Client: The target is an Arm DNA-binding domain-containing protein from Gammaproteobacteria.

Target sequence: MSLSDNWLRAINGNPYLEKPEFADRDGLSVRITPAGTITWQYRFRIDNPSGCLTFGLYPDLGLADARKLVPV

Starting nanobody, numbered sequentially along the chain: EVQLVESGGGLVQAGGSLRLSCAASGFTVSDYHMTWYRQAPGKEREWVAAILDNGKTSYADSVKGRFTISRDNSKNTVYLQMNSLKPEDTAVYYCNVLRRDSSGRPRAYWGQGTQVTVSS

Folding the sequences together gives this model.
């Protein structure tokens, strides 16, 4: 299941008590705090120290921006 | 080969300013999402700021309004201007880029880091 702009906008800045992480695609995910702060994260499959890097905040970076994290 | 070299760290009094540089080679910084992280002794690495290929920026709440990320494409260099420094900003600062390796898999590349020490 992939993320949507409407869903992210609805969560942002509002109290949130549900599942804290949602995957999009290609290692991209969001983490959501109880305050509704949404952080963009990237998870690497092959790094021995498991690689999960925060790289920005929604809405500073939109969904399309986050999906372009690693160019071809 | 990809290289990132941080510089500009040092000792500064609280309330002071520093500008960090991340000189890149082996790739063009304006094509990538470039990021600053920091790590204090005994703590986990913390995300600080990012600049996207399209120029959009994002900052951790702890530095918002005090730090500014930027780049100079003619020098292939990313900067972190740090103003109103506090003792809690003391850390080694690292720049980072995500690029695909020769097998096409995304990989994180890091510089050696530059020490920032803020005295009270």
């Amino acid at each position: 299941m992939s993320l949507s702009d409407n869903w992210l906008r609805a969560i942002n800045g509002n109290p949130y008590l549900e599942k804290p992480e949602f995957a999009d695609r290609d290692g991209l995910s969001v983490r959501i705090t109880p305050a509704g702060t949404i952080t963009w994260q990237y998870r690497f499959r092959i790094d021995n120290p498991s690689g999960c890097l925060t790289f920005g905040l929604y809405p500073d970076l939109g969904l399309a921006d986050a999906r372009k994290l690693v160019p071809v | 080969e990809v290289q990132l070299v941080e510089s500009g760290g040092g000792l500064v009094q609280a309330g002071g300013s520093l500008r960090l540089s991340c000189a890149a080679s082996g790739f063009t910084v304006s094509d990538y999402h470039m990021t600053w992280y920091r790590q204090a002794p005994g703590k986990e690495r913390e995300w600080v700021a990012a600049i996207l290929d399209n120029g959009k920026t994002s900052y951790a709440d702890s530095v918002k309004g005090r730090f500014t990320i930027s780049r100079d494409n003619s020098k292939n260099t990313v900067y972190l201007q740090m103003n109103s420094l506090k003792p809690e900003d003391t850390a080694v600062y690292y720049c980072n880029v995500l690029r695909r390796d020769s097998s096409g898999r995304p990989r994180a590349y890091w510089g050696q880091g530059t020490q920032v020490t803020v005295s009270s």

Consultant: All structures and binding effects described here are computer predictions, not laboratory measurements.

Client: The first round is Lys56Tyr, in the binder's CDR2. How does it fare?

Consultant: It ranks far worse than the starting sequence. Lys56 lies against the target's Asp65 and forms a salt bridge with it, whereas the tyrosine variant has no reliable pose. Losing the positive charge is a plausible cause.

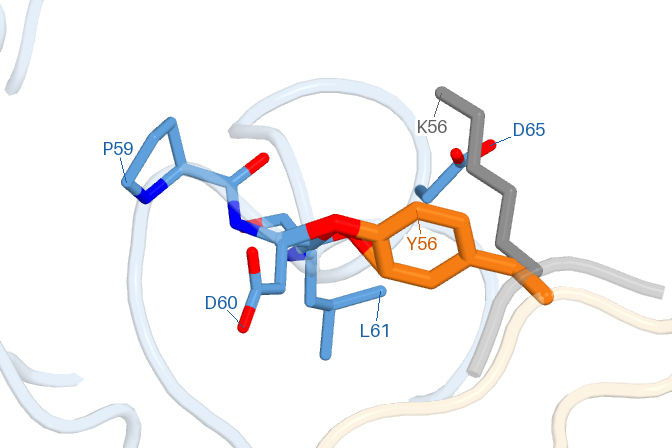
Lys56Tyr near target Asp60, Leu61 and Asp65, with the old side chain gray, the new one orange and target residues blue. Throughout, dashed lines are the polar contacts of just the one model drawn; the text counts only contacts that most of the models share.

Client: What about Leu98Phe, in CDR3?

Consultant: It is predicted to be helpful, and this variant becomes the parent sequence. Leu98 touches the target's Tyr42, Phe44, Leu69 and Val70. Phenylalanine keeps Phe44 and Leu69 but trades the others for Leu53 and Phe55, so its broad ring may suit this hydrophobic patch better. The binder's His33 also gains a hydrogen bond to the target backbone at Asp65.

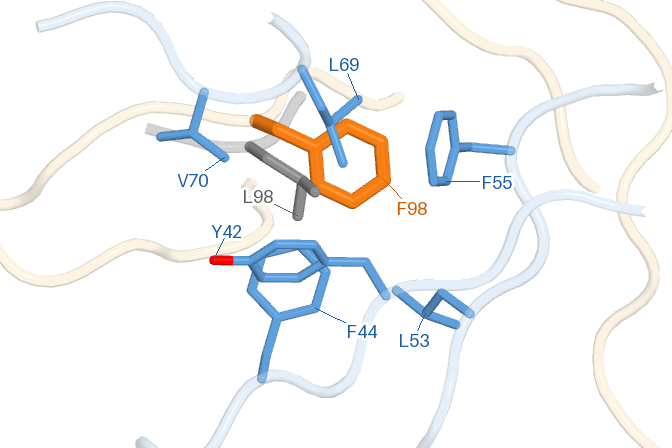
Leu98Phe among target Tyr42, Phe44, Leu53, Phe55, Leu69 and Val70.

Client: And Lys56His on that parent sequence?

Consultant: It is computed to be highly unfavorable, with no dependable pose. Histidine is shorter than lysine and mostly uncharged, so it probably cannot replace the salt bridge to the target's Asp65.

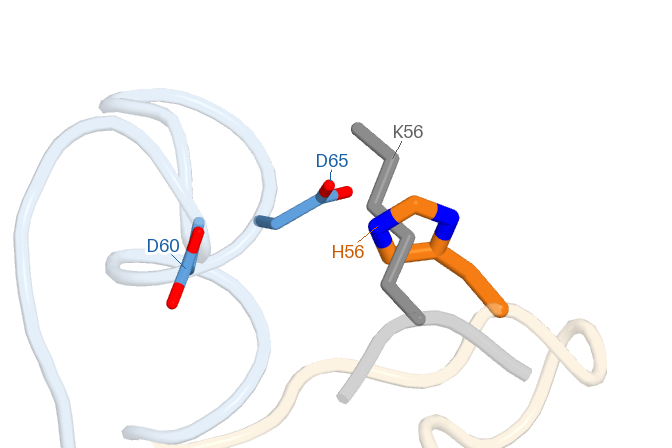
Lys56His beside target Asp60 and Asp65.

Client: How does Val29Ile, in CDR1, do together with Lys56Arg?

Consultant: The pair is far inferior by the score. Val29 has no consistent target contact, while Lys56 holds the salt bridge. The variant's placement is uncertain, and this round cannot separate the two substitutions.

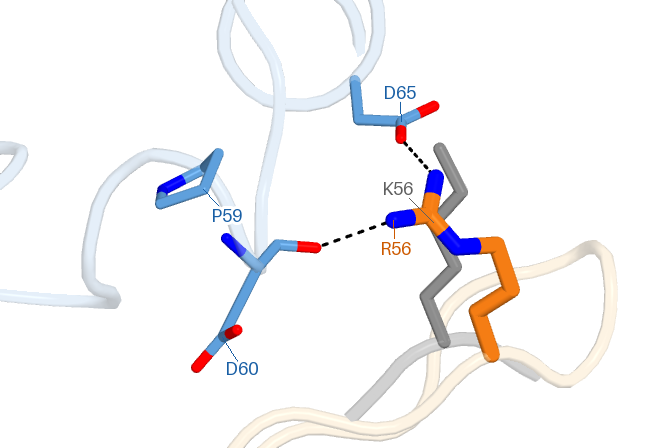
Lys56Arg near target Pro59, Asp60 and Asp65.

Client: Then what does Lys56Arg do alone?

Consultant: It is expected to be a much weaker binder. Arginine keeps the salt bridge to the target's Asp65 and adds hydrogen bonds to the backbone of Pro59 and Asp60. However, it no longer rests against Asp65, and the binder's His33 loses its backbone bond there. Charge alone seems insufficient, so lysine's slender shape may matter too.

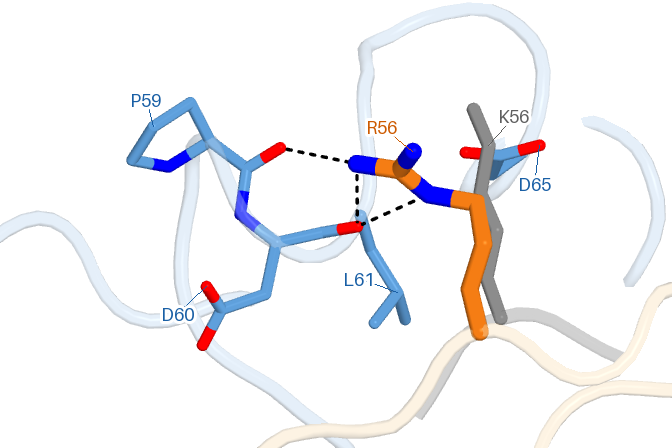
Lys56Arg with target Pro59, Asp60, Leu61 and Asp65.

Client: What happens with Ala50Leu, in CDR2?

Consultant: It ranks far worse. Ala50 only grazes the target's Phe55, while leucine reaches Leu61. Meanwhile the target's Asp65 loses its hydrogen bond from binder Asn54 and its packing with Lys56, though those losses may not be the whole explanation.

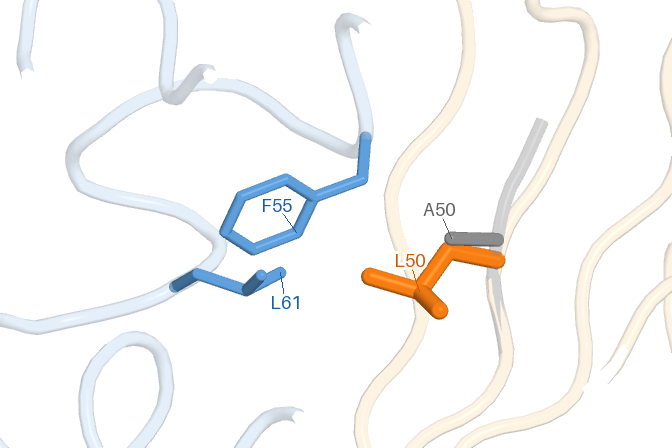
Ala50Leu beside target Phe55 and Leu61.

Client: And His33Asp, in CDR1?

Consultant: It is predicted to be very harmful, leaving no trustworthy pose. His33 bonds to the target's Asp65 backbone and lies against Lys68 and Leu69. Aspartate removes the ring and would put negative charge near Asp65, and either could be costly.

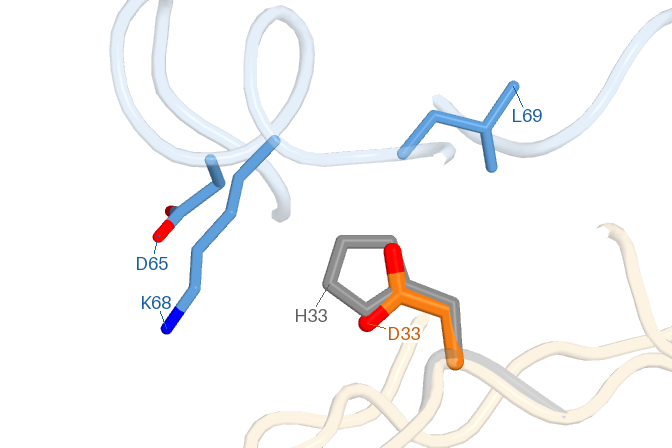
His33Asp, overlaid on the parent sequence's pose, near target Asp65, Lys68 and Leu69.

Client: How about Ser58Lys, in CDR2?

Consultant: It is far inferior by the score. Ser58 sits against the target's Asp60, hydrogen bonding to it and to the Leu57 backbone. The lysine variant cannot be placed with confidence. Despite the acid nearby, a long side chain probably cannot reproduce those close bonds.

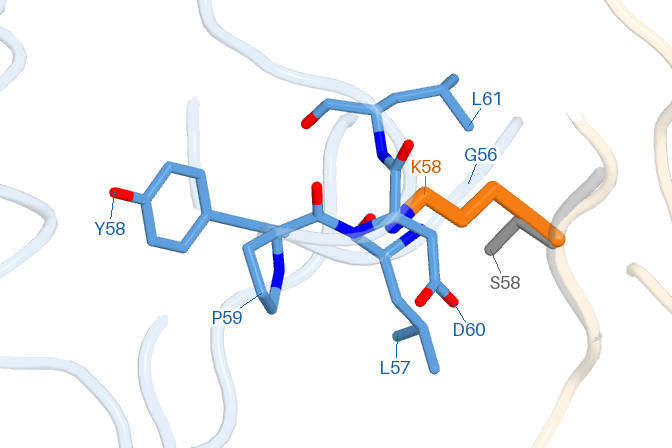
Ser58Lys, overlaid on the parent sequence's pose, near target Leu57, Asp60 and Leu61.

Client: What if Ala50Leu and Lys56Arg are combined?

Consultant: The combination is computed to be highly unfavorable, like each substitution alone. Leu50 reaches the target's Leu61, and Arg56 bonds to Asp65 and the Asp60 backbone. But binder Asn54 loses its bond to Asp65, and Phe98 loses contact with the target's Phe55.

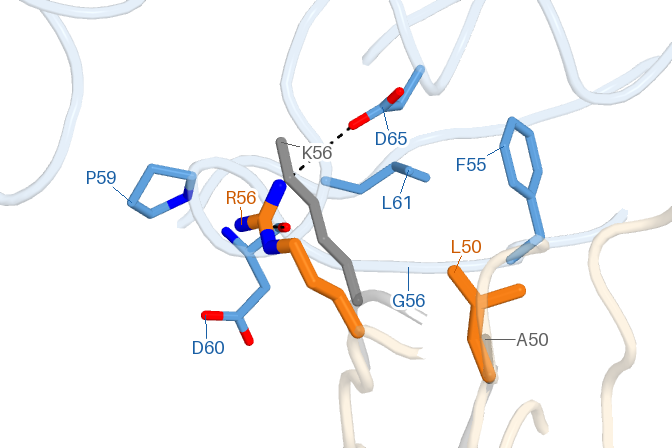
Ala50Leu and Lys56Arg near target Phe55, Asp60, Leu61 and Asp65.

Client: What does Leu52Phe do in CDR2?

Consultant: It ranks worse. Leu52 touches the target's Leu61 and Asp65, whereas phenylalanine keeps only Leu61. The binder's His33 and Asn54 both lose their hydrogen bonds to Asp65, suggesting that the bulky ring disturbs its neighbors.

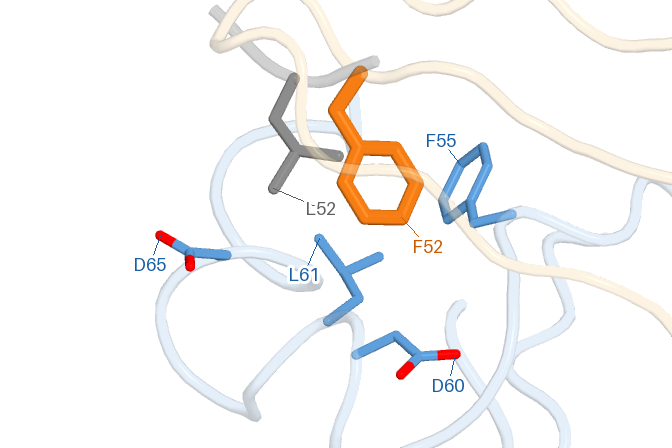
Leu52Phe beside target Leu61 and Asp65.

Client: And Pro106Lys, in CDR3?

Consultant: It is expected to be a much weaker binder. Pro106 nestles against the target's Tyr42, Phe44 and Val70. Lysine hydrogen bonds to Tyr42 and touches Pro71, but gives up Phe44 and Val70. Proline's compact, nonpolar ring likely fits this surface better and may stiffen the loop.

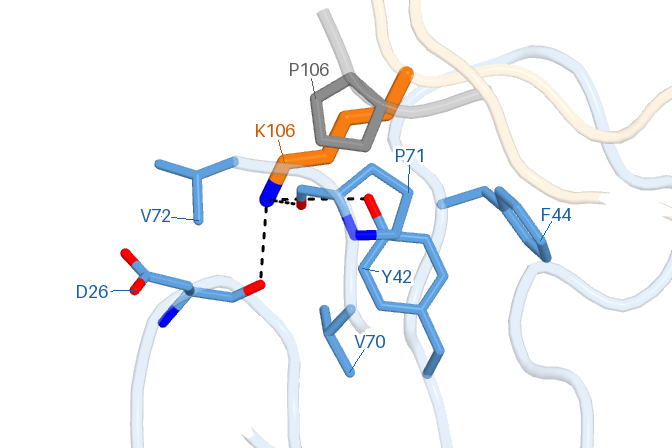
Pro106Lys among target Tyr42, Phe44, Val70 and Pro71.

Client: How does Ala50Leu fare with Arg105Glu, in CDR3?

Consultant: The pair is superior by the score and is carried into the parent sequence. Leu50 now contacts both Phe55 and Leu61 of the target, and Glu105 settles against Ile46, which arginine only brushed. Binder Trp47 gains a hydrogen bond to the Phe55 backbone.

Client: How does that square with Ala50Leu alone?

Consultant: The Asn54 bond and Lys56 packing at the target's Asp65 are lost in both cases, so those losses cannot decide the outcome. Arg105Glu is the only sequence difference, so it helps when Leu50 is present, perhaps by removing positive charge near the target's Arg45. Its effect without Leu50 is unknown.

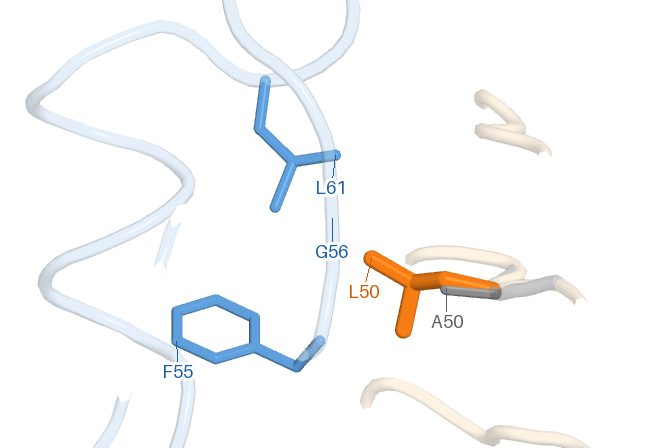
Ala50Leu with target Phe55, Gly56 and Leu61.

Client: What about Leu50Arg?

Consultant: It is predicted to be very harmful, and no reliable pose emerges. Leu50 lies against the target's Phe55 and Leu61, hydrophobic company that probably suits a large charged group poorly.

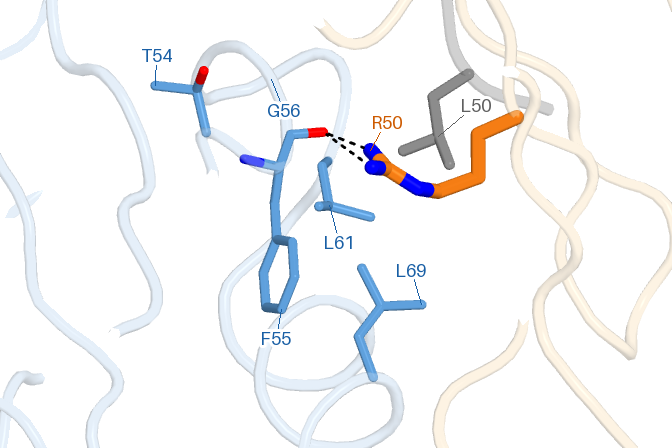
Leu50Arg near target Phe55, Leu61 and Leu69.

Client: And Ser58Asp with Tyr59Ser, both in CDR2?

Consultant: Together they rank far worse. Asp58 keeps the bond to the target's Leu57 backbone, but replaces serine's bond to Asp60 with a close approach of like charges. Position 59 has only marginal contact before and after, and Leu50 loses the target's Phe55. Repulsion is plausible, though neither substitution is isolated.

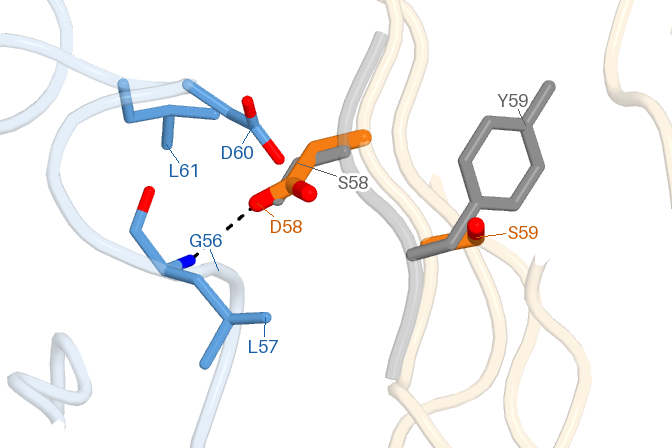
Ser58Asp and Tyr59Ser near target Leu57, Asp60 and Leu61.

Client: How does Leu50Asn do with Arg107Ser, in CDR3?

Consultant: The pair is computed to be highly unfavorable. Asn50 trades packing against the target's Phe55 and Leu61 for a hydrogen bond to the Phe55 backbone. Binder Trp47 loses its own bond there, and Ser58 loses its bonds to Leu57 and Asp60. Position 107 stays peripheral, which points toward Asn50 without proving it responsible.

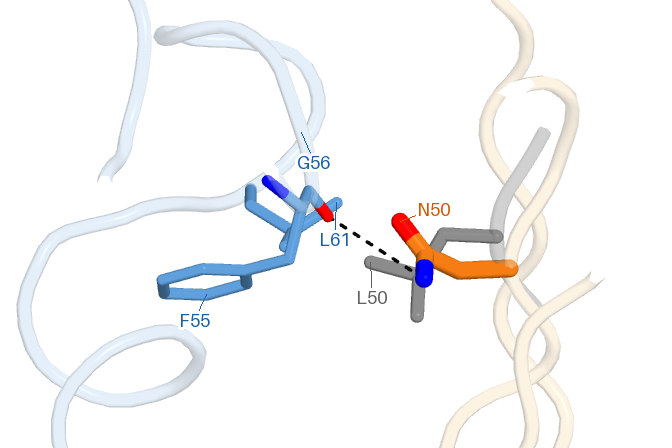
Leu50Asn beside target Phe55, Gly56 and Leu61.

Client: What comes of Asp101Thr, in CDR3?

Consultant: It is inferior by the score. Both residues only skim the target's Ile46, so direct contacts do not explain this. The binder's His33 shifts its backbone bond from target Asp65 to Lys68, hinting at an indirect effect.

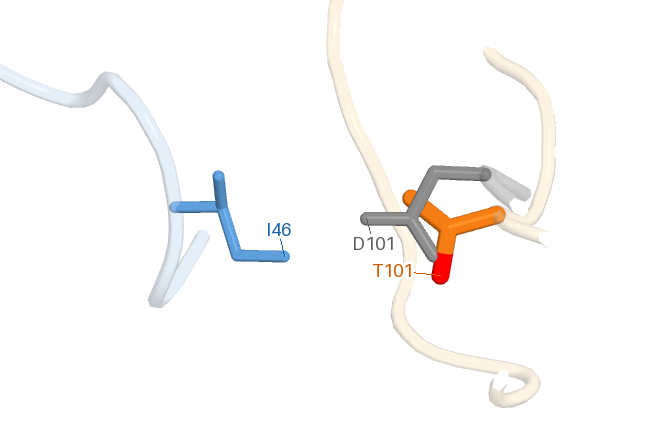
Asp101Thr near target Ile46.

Client: And Ser58Gly?

Consultant: It is expected to be a much weaker binder. Glycine retains none of serine's contacts with the target's Leu57 and Asp60, and Leu50 slips away from Phe55. Smallness alone is apparently not enough, and the hydroxyl seems to matter.

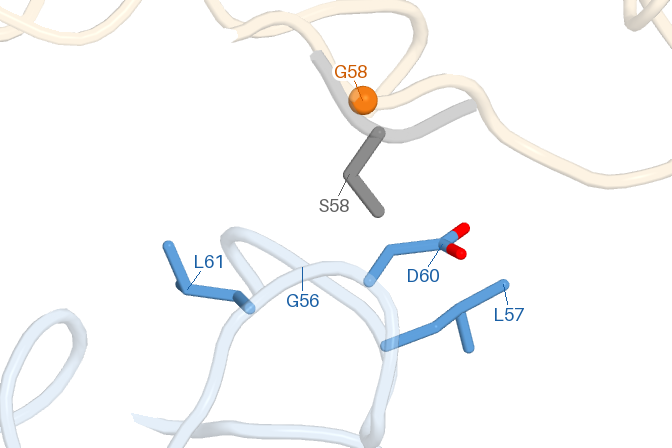
Ser58Gly near target Leu57, Asp60 and Leu61.

Client: What about Leu52Thr?

Consultant: It ranks better and joins the parent sequence. Threonine keeps leucine's contact with the target's Leu61 and gives up Asp65, against which binder Lys56 now packs again. Since phenylalanine did worse here, a smaller residue may leave useful room for the neighbors.

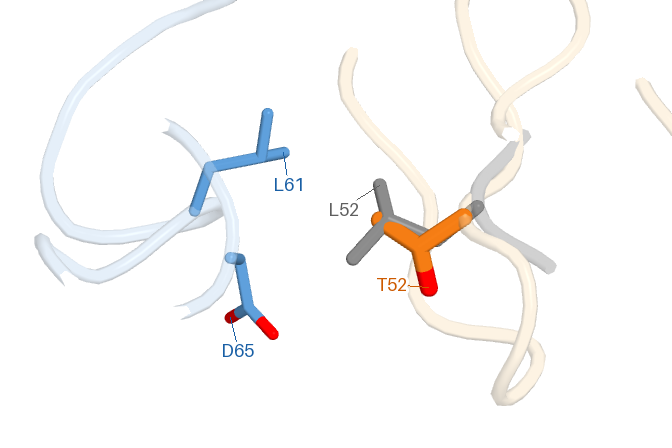
Leu52Thr beside target Leu61 and Asp65.

Client: Which design is best overall?

Consultant: The one carrying Ala50Leu, Leu52Thr, Leu98Phe and Arg105Glu. It ranks far better than the start, and its interface is predicted with confidence.

Its sequence is: EVQLVESGGGLVQAGGSLRLSCAASGFTVSDYHMTWYRQAPGKEREWVALITDNGKTSYADSVKGRFTISRDNSKNTVYLQMNSLKPEDTAVYYCNVFRRDSSGEPRAYWGQGTQVTVSS

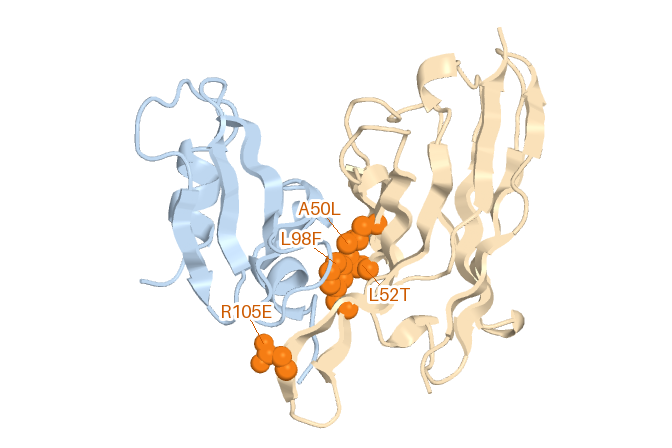
The final complex, with the target pale blue, the binder pale orange and side chains that differ from the start as orange spheres.

Client: So what does this target want from a binder?

Consultant: The predictions favor nonpolar cover for its hydrophobic surface: an aromatic Phe98 against target Phe44, Leu53 and Leu69, and a compact Pro106 against Tyr42, Phe44 and Val70. Leu50 suits target Phe55 and Leu61, but is favored only alongside Glu105, which lies against Arg45 and Ile46. The framework's Tyr37, Trp47 and Trp110, never varied here, cover the target from Leu53 to Leu57.

Around the target's acids, the predictions favor precise polar partners: Lys56 and His33 at Asp65, and Ser58 at Asp60, with a small Thr52 against Leu61. They also favor keeping Asp101, for unclear reasons. They argue against replacing Lys56, even with arginine, or Ser58, and against bulk at 52, acid at 33 and positive charge at 50 or 106. Extra hydrogen bonds do not by themselves improve predicted binding, and a substitution that is unfavorable alone can be part of a favorable pair.